# Shaping a nanobody against a STAS domain

The target is a STAS domain-containing protein from an unclassified Actinomycetospora.

Target sequence: MTAPGDSAPSETSDGLRVTRSWESDRLVLVLRGDLDMDTLAIAQQEVTAAEGQAPPVLVLDLSQLAFVDSSGVRLVLLAQQEADDTSRRFAVRLGHGSTRRLFDMLGITARLEVLDDGEVSSP

Starting nanobody, numbered sequentially rather than by an antibody scheme: QVQLVESGGGLVQPGGRLRLSCAASGFEVEEFINQWYRQSPGTERELVAAIGSSGDSTDYGDSVKGRFTISRDNAKTTVYLEMNSLKPEDTATYYCSAFNVRDSYWGRGTQVTVSS

Predicted starting complex, target first:
């Protein structure tokens, strides 16, 4: 589970911070730090809580992540599926760094509504 | 049994060169994105380089762009990181990974130390 082994103790759930805020009718979750198997429970809890508020639009802002692995990518894809299942909009911010390139390499960017910084989706 | 094993780390002077290798076994390396990342004690992990499953796309962290090159030899199931113009700031444990939407695998790391 833990990826690196150079420090004896693993960085656990304290390696991710999630902040929630409203931007107009969008509920935005900003994730900072590492989104991986060690931090997935925190991220999932926050996403589930946000989905329970039934916002017209849920946004996951991944542009501030330092690291993301396959479990983090699956969390995003499952959030998209939940939004589809409940007829709500879901979007992501990927930024312009390594997270964006990773999603592009995986071939999944086209399946998501991607917001640029400061861009607002048209109704 | 899936394994990723890094090698090639060591002590090198500033301006020097190293080549890291990541030997993969137990899976088809072509089905995965491969990454190198690094971490020093007390810091967050930093993505160093990534190479796509087809081998045609690569990405690099800003701090290493132009100095490091990731590549992959599918016949040997090995991923490489060529490191040139090394700086003290590159001192870290370097890890390789293999990653797709279903699975992530990690190596145990190899130490790189850049010091006079």
């Amino acid at each position: 589970m833990t990826a690196p082994g150079d420090s004896a103790p693993s960085e656990t759930s304290d390696g991710l911070r999630v902040t929630r805020s409203w931007e107009s009718d969008r509920l935005v979750l900003v994730l900072r730090g590492d989104l991986d198997m060690d931090t997935l429970a925190i991220a999932q809890q926050e996403v589930t809580a946000a989905e329970g508020q039934a916002p017209p639009v849920l946004v996951l802002d991944l542009s501030q992540l330092a690291f993301v692995d396959s479990s983090g990518v699956r969390l995003v894809l499952l959030a998209q599926q939940e939004a589809d299942d409940t007829s709500r909009r879901f979007a992501v911010r990927l930024g312009h760094g390594s997270t964006r390139r990773l999603f592009d390499m995986l071939g999944i960017t086209a399946r998501l509504e991607v917001l640029d910084d400061g861009e607002v989706s048209s109704p | 049994q899936v394994q990723l094993v890094e090698s090639g780390g060591g002590l090198v002077q500033p301006g020097g060169r190293l080549r890291l290798s990541c030997a993969a076994s137990g899976f088809e390396v072509e089905e995965f994105i491969n990454q190198w990342y690094r971490q020093s004690p007390g810091t967050e992990r930093e993505l160093v380089a990534a190479i796509g499953s087809s081998g045609d796309s690569t990405d690099y962290g800003d701090s290493v762009k132009g100095r490091f090159t990731i590549s992959r030899d599918n016949a040997k199931t090995t991923v490489y990181l060529e490191m040139n113009s090394l700086k003290p700031e590159d001192t870290a444990t370097y890890y390789c990974s293999a990653f797709n939407v279903r699975d992530s695998y990690w190596g145990r790391g190899t130490q790189v130390t850049v010091s006079s």

Every structure and binding effect described here is computed, not measured.

## CDR1, CDR3 and the target's hydrophobic patch

The first mutant combines I33->P in the binder's CDR1, I51->F in CDR2 and V101->Y in CDR3, and its predicted affinity is lower. In the starting design, I33 rests against target M105 and L106, V101 also meets L106, and I51 only grazes M105. The mutant cannot be placed reliably, so its contacts are unknown. Proline may distort the backbone, or the aromatic rings may fit poorly.

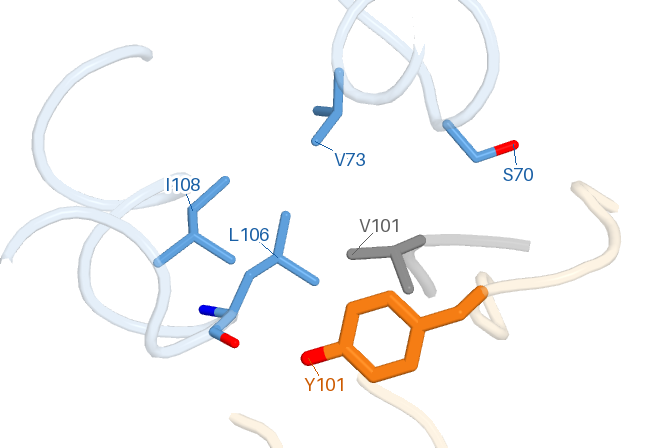
V101->Y is overlaid on the earlier pose near target S70, V73, L106 and I108, with the old side chain gray, the new one orange and target residues blue. These views use one predicted model apiece and draw its polar contacts as dashes; the description keeps to bonds found in a majority of the models.

Pairing I33->V with N100->I is predicted to weaken binding greatly. Valine shortens the side chain facing target M105 and L106, while isoleucine replaces a polar CDR3 residue that skims target S70 and L106. No dependable pose emerges to show which change matters.

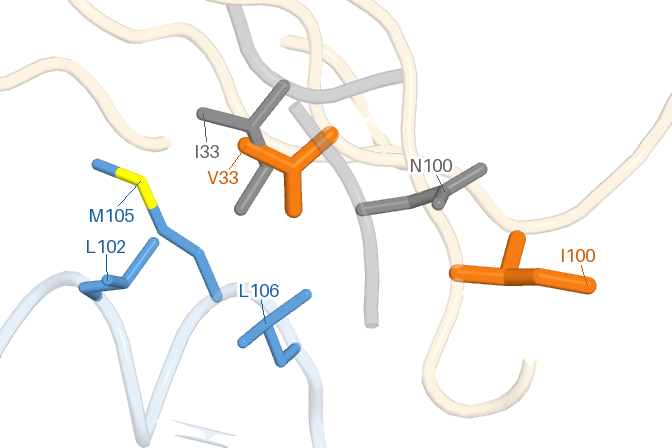
I33->V and N100->I appear with target L102, M105 and L106.

With F99->V and S104->T in CDR3, predicted affinity is higher. F99 spreads across target D69, S70, V73, L102 and L106, whereas the smaller valine settles against L102 alone. T104 keeps serine's hydrogen bonds to target S70, adds one to that residue's backbone and leans on D69. The backbone of binder N100 also gains a bond to S70.

Removing the ring may let the loop seat better, while threonine offers extra packing surface without giving up a hydroxyl. Neither substitution is tested alone, and both enter the parent sequence, the design on which the next mutant is built.

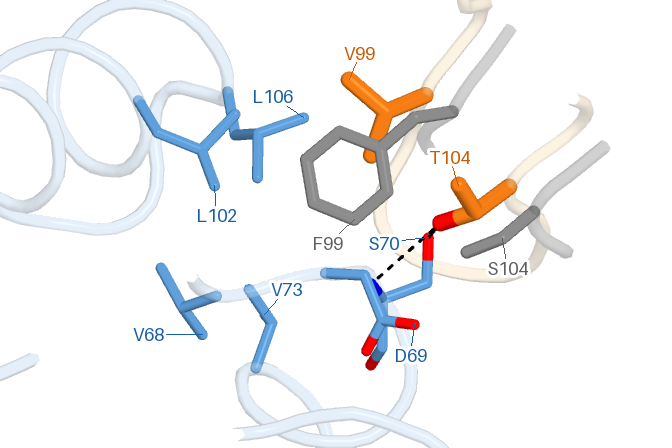
F99->V and S104->T are shown among target D69, S70, V73, L102 and L106.

The CDR3 mutant V99->Y, V101->E and D103->S is far inferior by the score. In the parent sequence, V99 and V101 touch target L102 and L106 respectively, and D103 bonds to target S70 through its backbone. The new pose is uncertain, but a bulky phenol and a charged carboxylate are plausibly poor partners for those leucines.

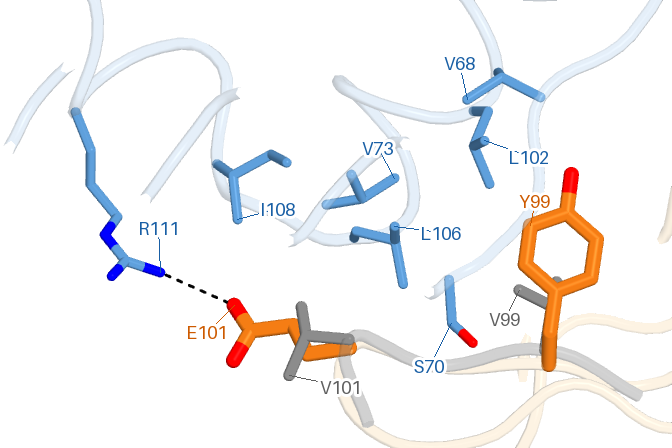
V99->Y and V101->E are drawn near target S70, V73, L102, L106 and R111.

Predicted affinity is much lower with I33->F and A50->G. Binder I33 and A50, the latter in CDR2, both lie against target M105. Phenylalanine could crowd the methionine, while glycine removes a methyl group that supports it, though there is no trustworthy pose to confirm either idea.

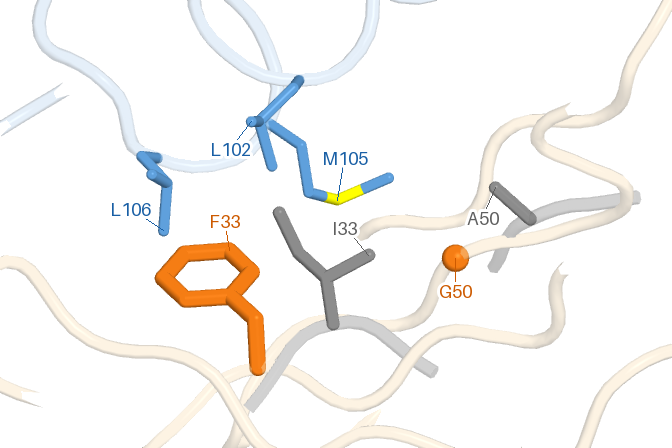
I33->F and A50->G sit beside target L102, M105 and L106.

## Around target R101 and M105

Together, Q35->R in CDR1 and D59->A in CDR2 are predicted to weaken binding sharply. Binder D59 forms a salt bridge with target R101, which alanine cannot make. Q35 lies at the edge of target L102, so arginine would bring a long, charged side chain toward a hydrophobic surface. Either could explain why the mutant finds no convincing pose.

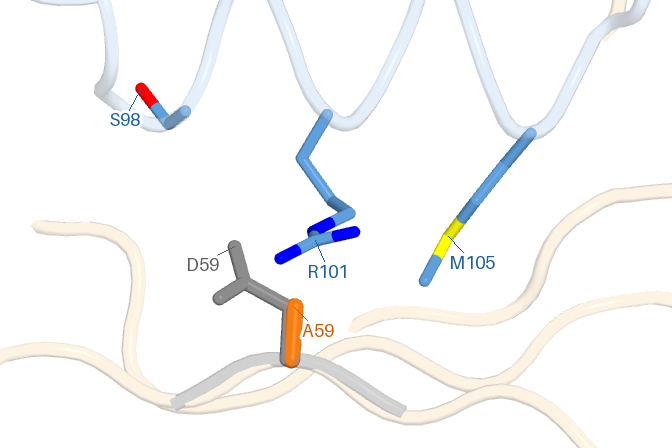
D59->A is overlaid on the earlier pose with target S98, R101 and M105.

The combination A50->L, I51->L and D59->F is far inferior to the parent sequence by the score. Phenylalanine removes the negative charge facing target R101, and leucine adds bulk where A50 already meets target M105. Position 51 has little contact to lose. With the mutant's placement unresolved, lost charge pairing and crowding remain inferences.

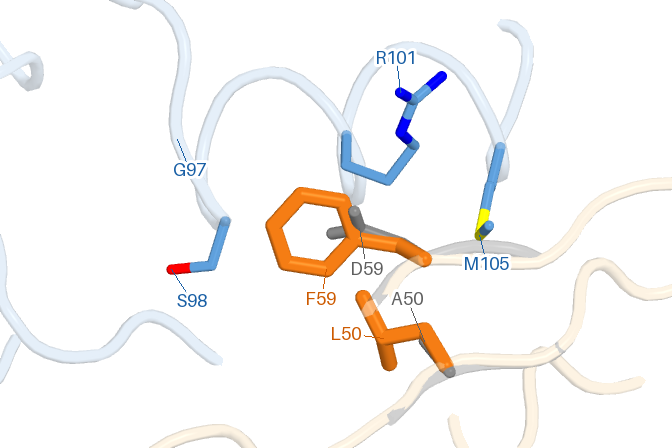
D59->F and A50->L are superimposed on the earlier pose near target G97, S98, R101 and M105.

Combining I33->V with I51->Y is predicted to strengthen binding. V33 keeps target M105 and L106 and now reaches L102 too, while Y51 stays as marginal as the isoleucine it replaces. Elsewhere, binder V101 trades its contact with target L106 for a backbone hydrogen bond to R74, and framework R45 loses its salt bridge to target D36.

The shorter side chain at 33 may let the surfaces nest differently. Since valine is acceptable here, N100->I becomes the likelier culprit in the earlier pair. Both I33->V and I51->Y join the parent sequence.

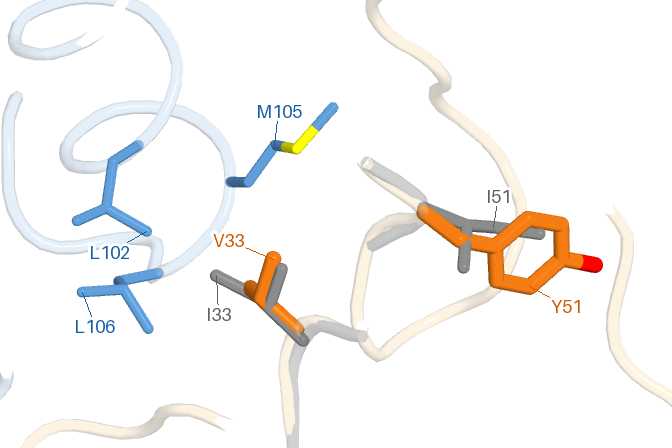
I33->V and I51->Y appear with target L102, M105 and L106, with the old binder overlaid on the new pose.

For G52->R with S57->I, predicted affinity is lower. Both original CDR2 residues only brush target M105, and both replacements press against it, with R52 also bonding to its backbone. Target R101 even gains a hydrogen bond with the backbone of binder Y60 and a salt bridge with binder D62. These added contacts do not explain the decline.

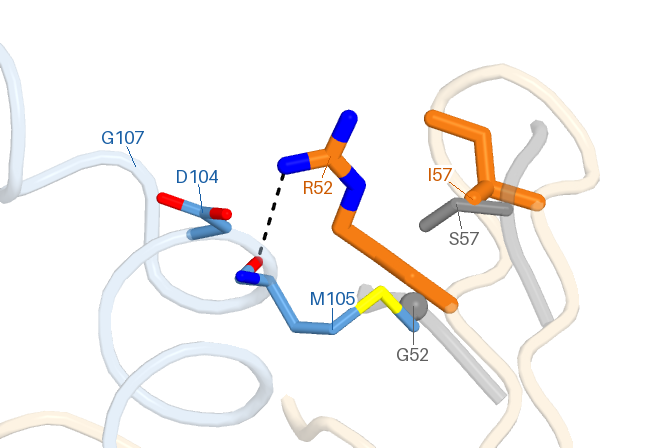
G52->R and S57->I are shown by target D104, M105 and G107.

The mutant carrying S53->V and D59->Q is inferior by the score. Position 53 remains on the fringe of target M105. Q59 lies along target R101 and M105, but its neutral amide cannot keep the salt bridge. The backbones of binder V101 and R102 also lose their bonds to target R74, so the cost may come from either site.

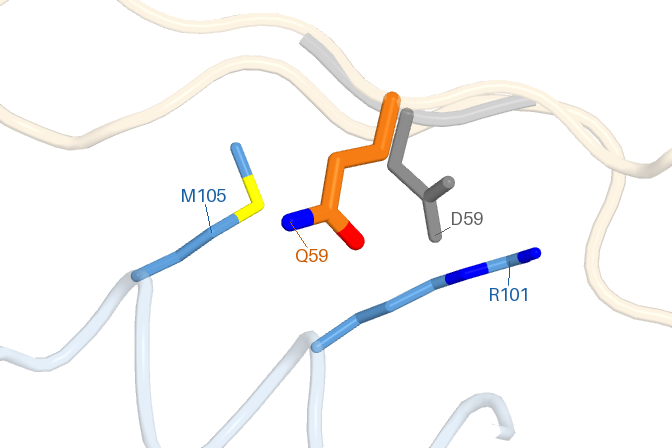
D59->Q is drawn with target R101 and M105.

## The CDR2 edge and the CDR3 backbone

With S53->L, S57->D and R102->L, the design is superior by the score. Both serines hardly reach target M105, whereas L53 now makes a hydrophobic contact with target L106 and D57 rests on M105. At binder position 102, leucine preserves the backbone bond to target R74 and removes a positive charge near that arginine. Better packing and less repulsion may both contribute, and the parent sequence takes on all three substitutions.

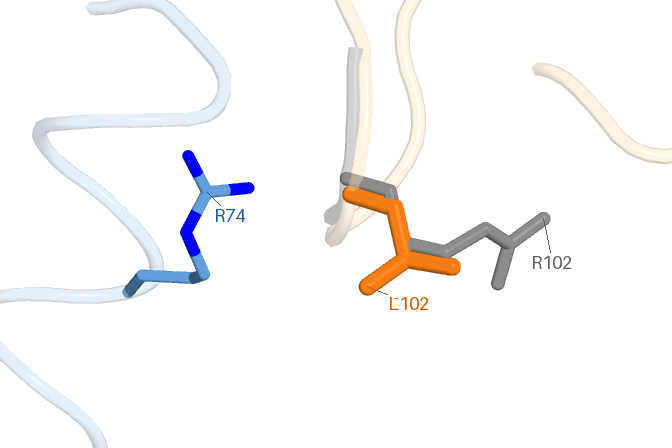
Binder R102->L appears next to target R74.

G52->K and D103->N together give a much lower predicted affinity. Like arginine before it, K52 turns glycine's glancing contact into packing against target M105 and a hydrogen bond to its backbone. N103 retains aspartate's backbone bond to target S70. The contacts leave the loss unexplained, although glycine's backbone freedom or the shift toward positive charge might matter.

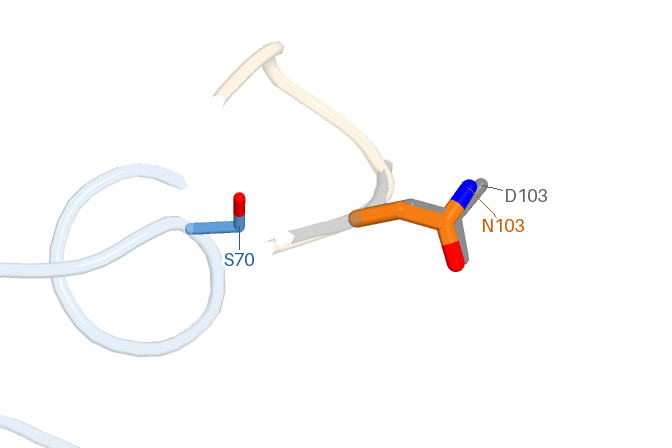
D103->N is shown beside target S70.

Introducing G52->F, V99->L and V101->I is predicted to weaken binding severely. In the parent sequence, G52 lies near target M105, V99 meets target L102, and V101 touches target V73 while its backbone bonds to R74. The mutant has no reliable pose. Every substitution adds volume, which suggests that even hydrophobic side chains can overfill this interface.

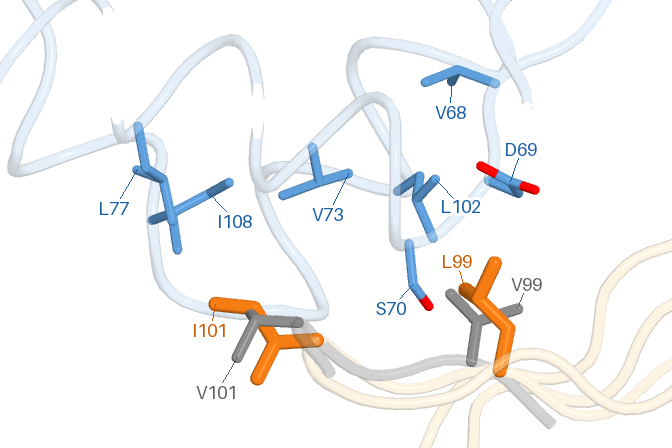
V101->I and V99->L are drawn among target S70, V73, L77, L102 and I108.

By the score, Y51->F with G52->F is far inferior. Position 51 stays peripheral, but F52 reaches target D104 and M105 where glycine made little contact, and the binder shifts. Binder L53 gains a backbone-to-backbone bond with M105 and V101 meets target L77, while V33 loses target L102 and D57 loses M105. The ring seems to win its contacts by displacing the existing fit.

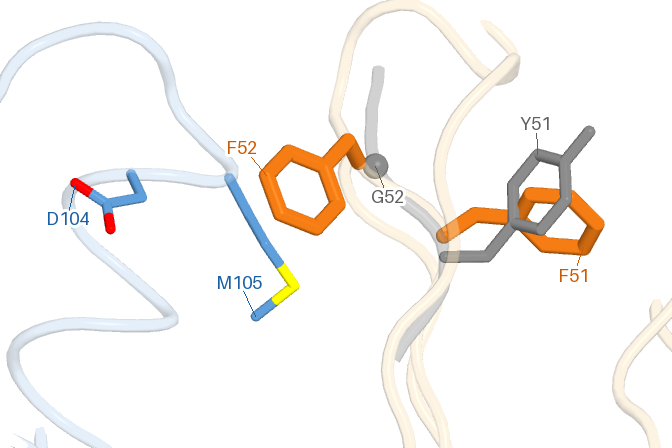
G52->F and Y51->F appear with target D104 and M105.

Predicted affinity is essentially unchanged by Y51->I and D56->S, and the parent sequence is kept. Either side chain at 51 only skims target M105, and neither residue at 56 holds a lasting contact. This hints that the earlier gain owes more to I33->V than to I51->Y.

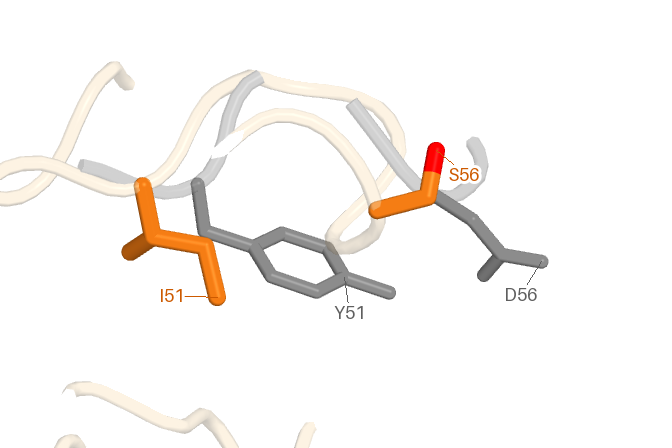
Y51->I and D56->S are shown with no target residue close enough to draw.

The mutant with V33->W, L53->Y and D103->H has a far lower predicted affinity. V33 fits against target L102, M105 and L106, L53 covers L106, and the D103 backbone bonds to target S70. No credible pose is found for the replacements. Their rings may be too large, particularly tryptophan at the closely surrounded position 33.

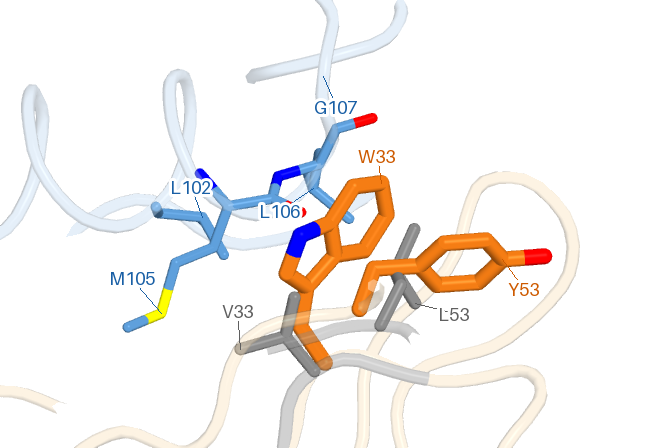
V33->W and L53->Y are overlaid on the earlier pose near target L102, M105, L106 and G107.

## The whole interface

The best design carries I33->V, I51->Y, S53->L, S57->D, F99->V, R102->L and S104->T. Its predicted affinity is far higher than that of the starting nanobody, and its interface is modelled with confidence.

Final sequence: QVQLVESGGGLVQPGGRLRLSCAASGFEVEEFVNQWYRQSPGTERELVAAYGLSGDDTDYGDSVKGRFTISRDNAKTTVYLEMNSLKPEDTATYYCSAVNVLDTYWGRGTQVTVSS

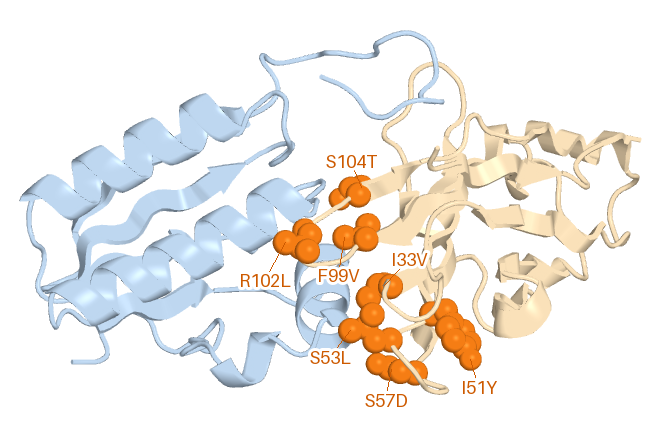
The final complex shows the target in pale blue and the binder in pale orange, with side chains that differ from the start as orange spheres.

Against the target's helical L102, M105 and L106, the predictions favor aliphatic binder side chains of modest size: valine at 33 and 99, alanine at 50 and leucine at 53. They also favor an acidic residue at binder 59 to pair with target R101.

In CDR3, the preferred design has threonine at 104 bonding to target S70, valine at 101 against target V73, and a backbone positioned to bond with S70 and R74. Framework Y37, R45 and W106 surround target F67, and R45 pairs with target D34, though no mutant tests these contacts.

The predictions argue against large rings at binder 33 and 99, added bulk or charge at 101, losing the charge at 59, and replacing G52 even when doing so adds contacts. Because every mutant combines substitutions, these preferences are inferred from recurring patterns.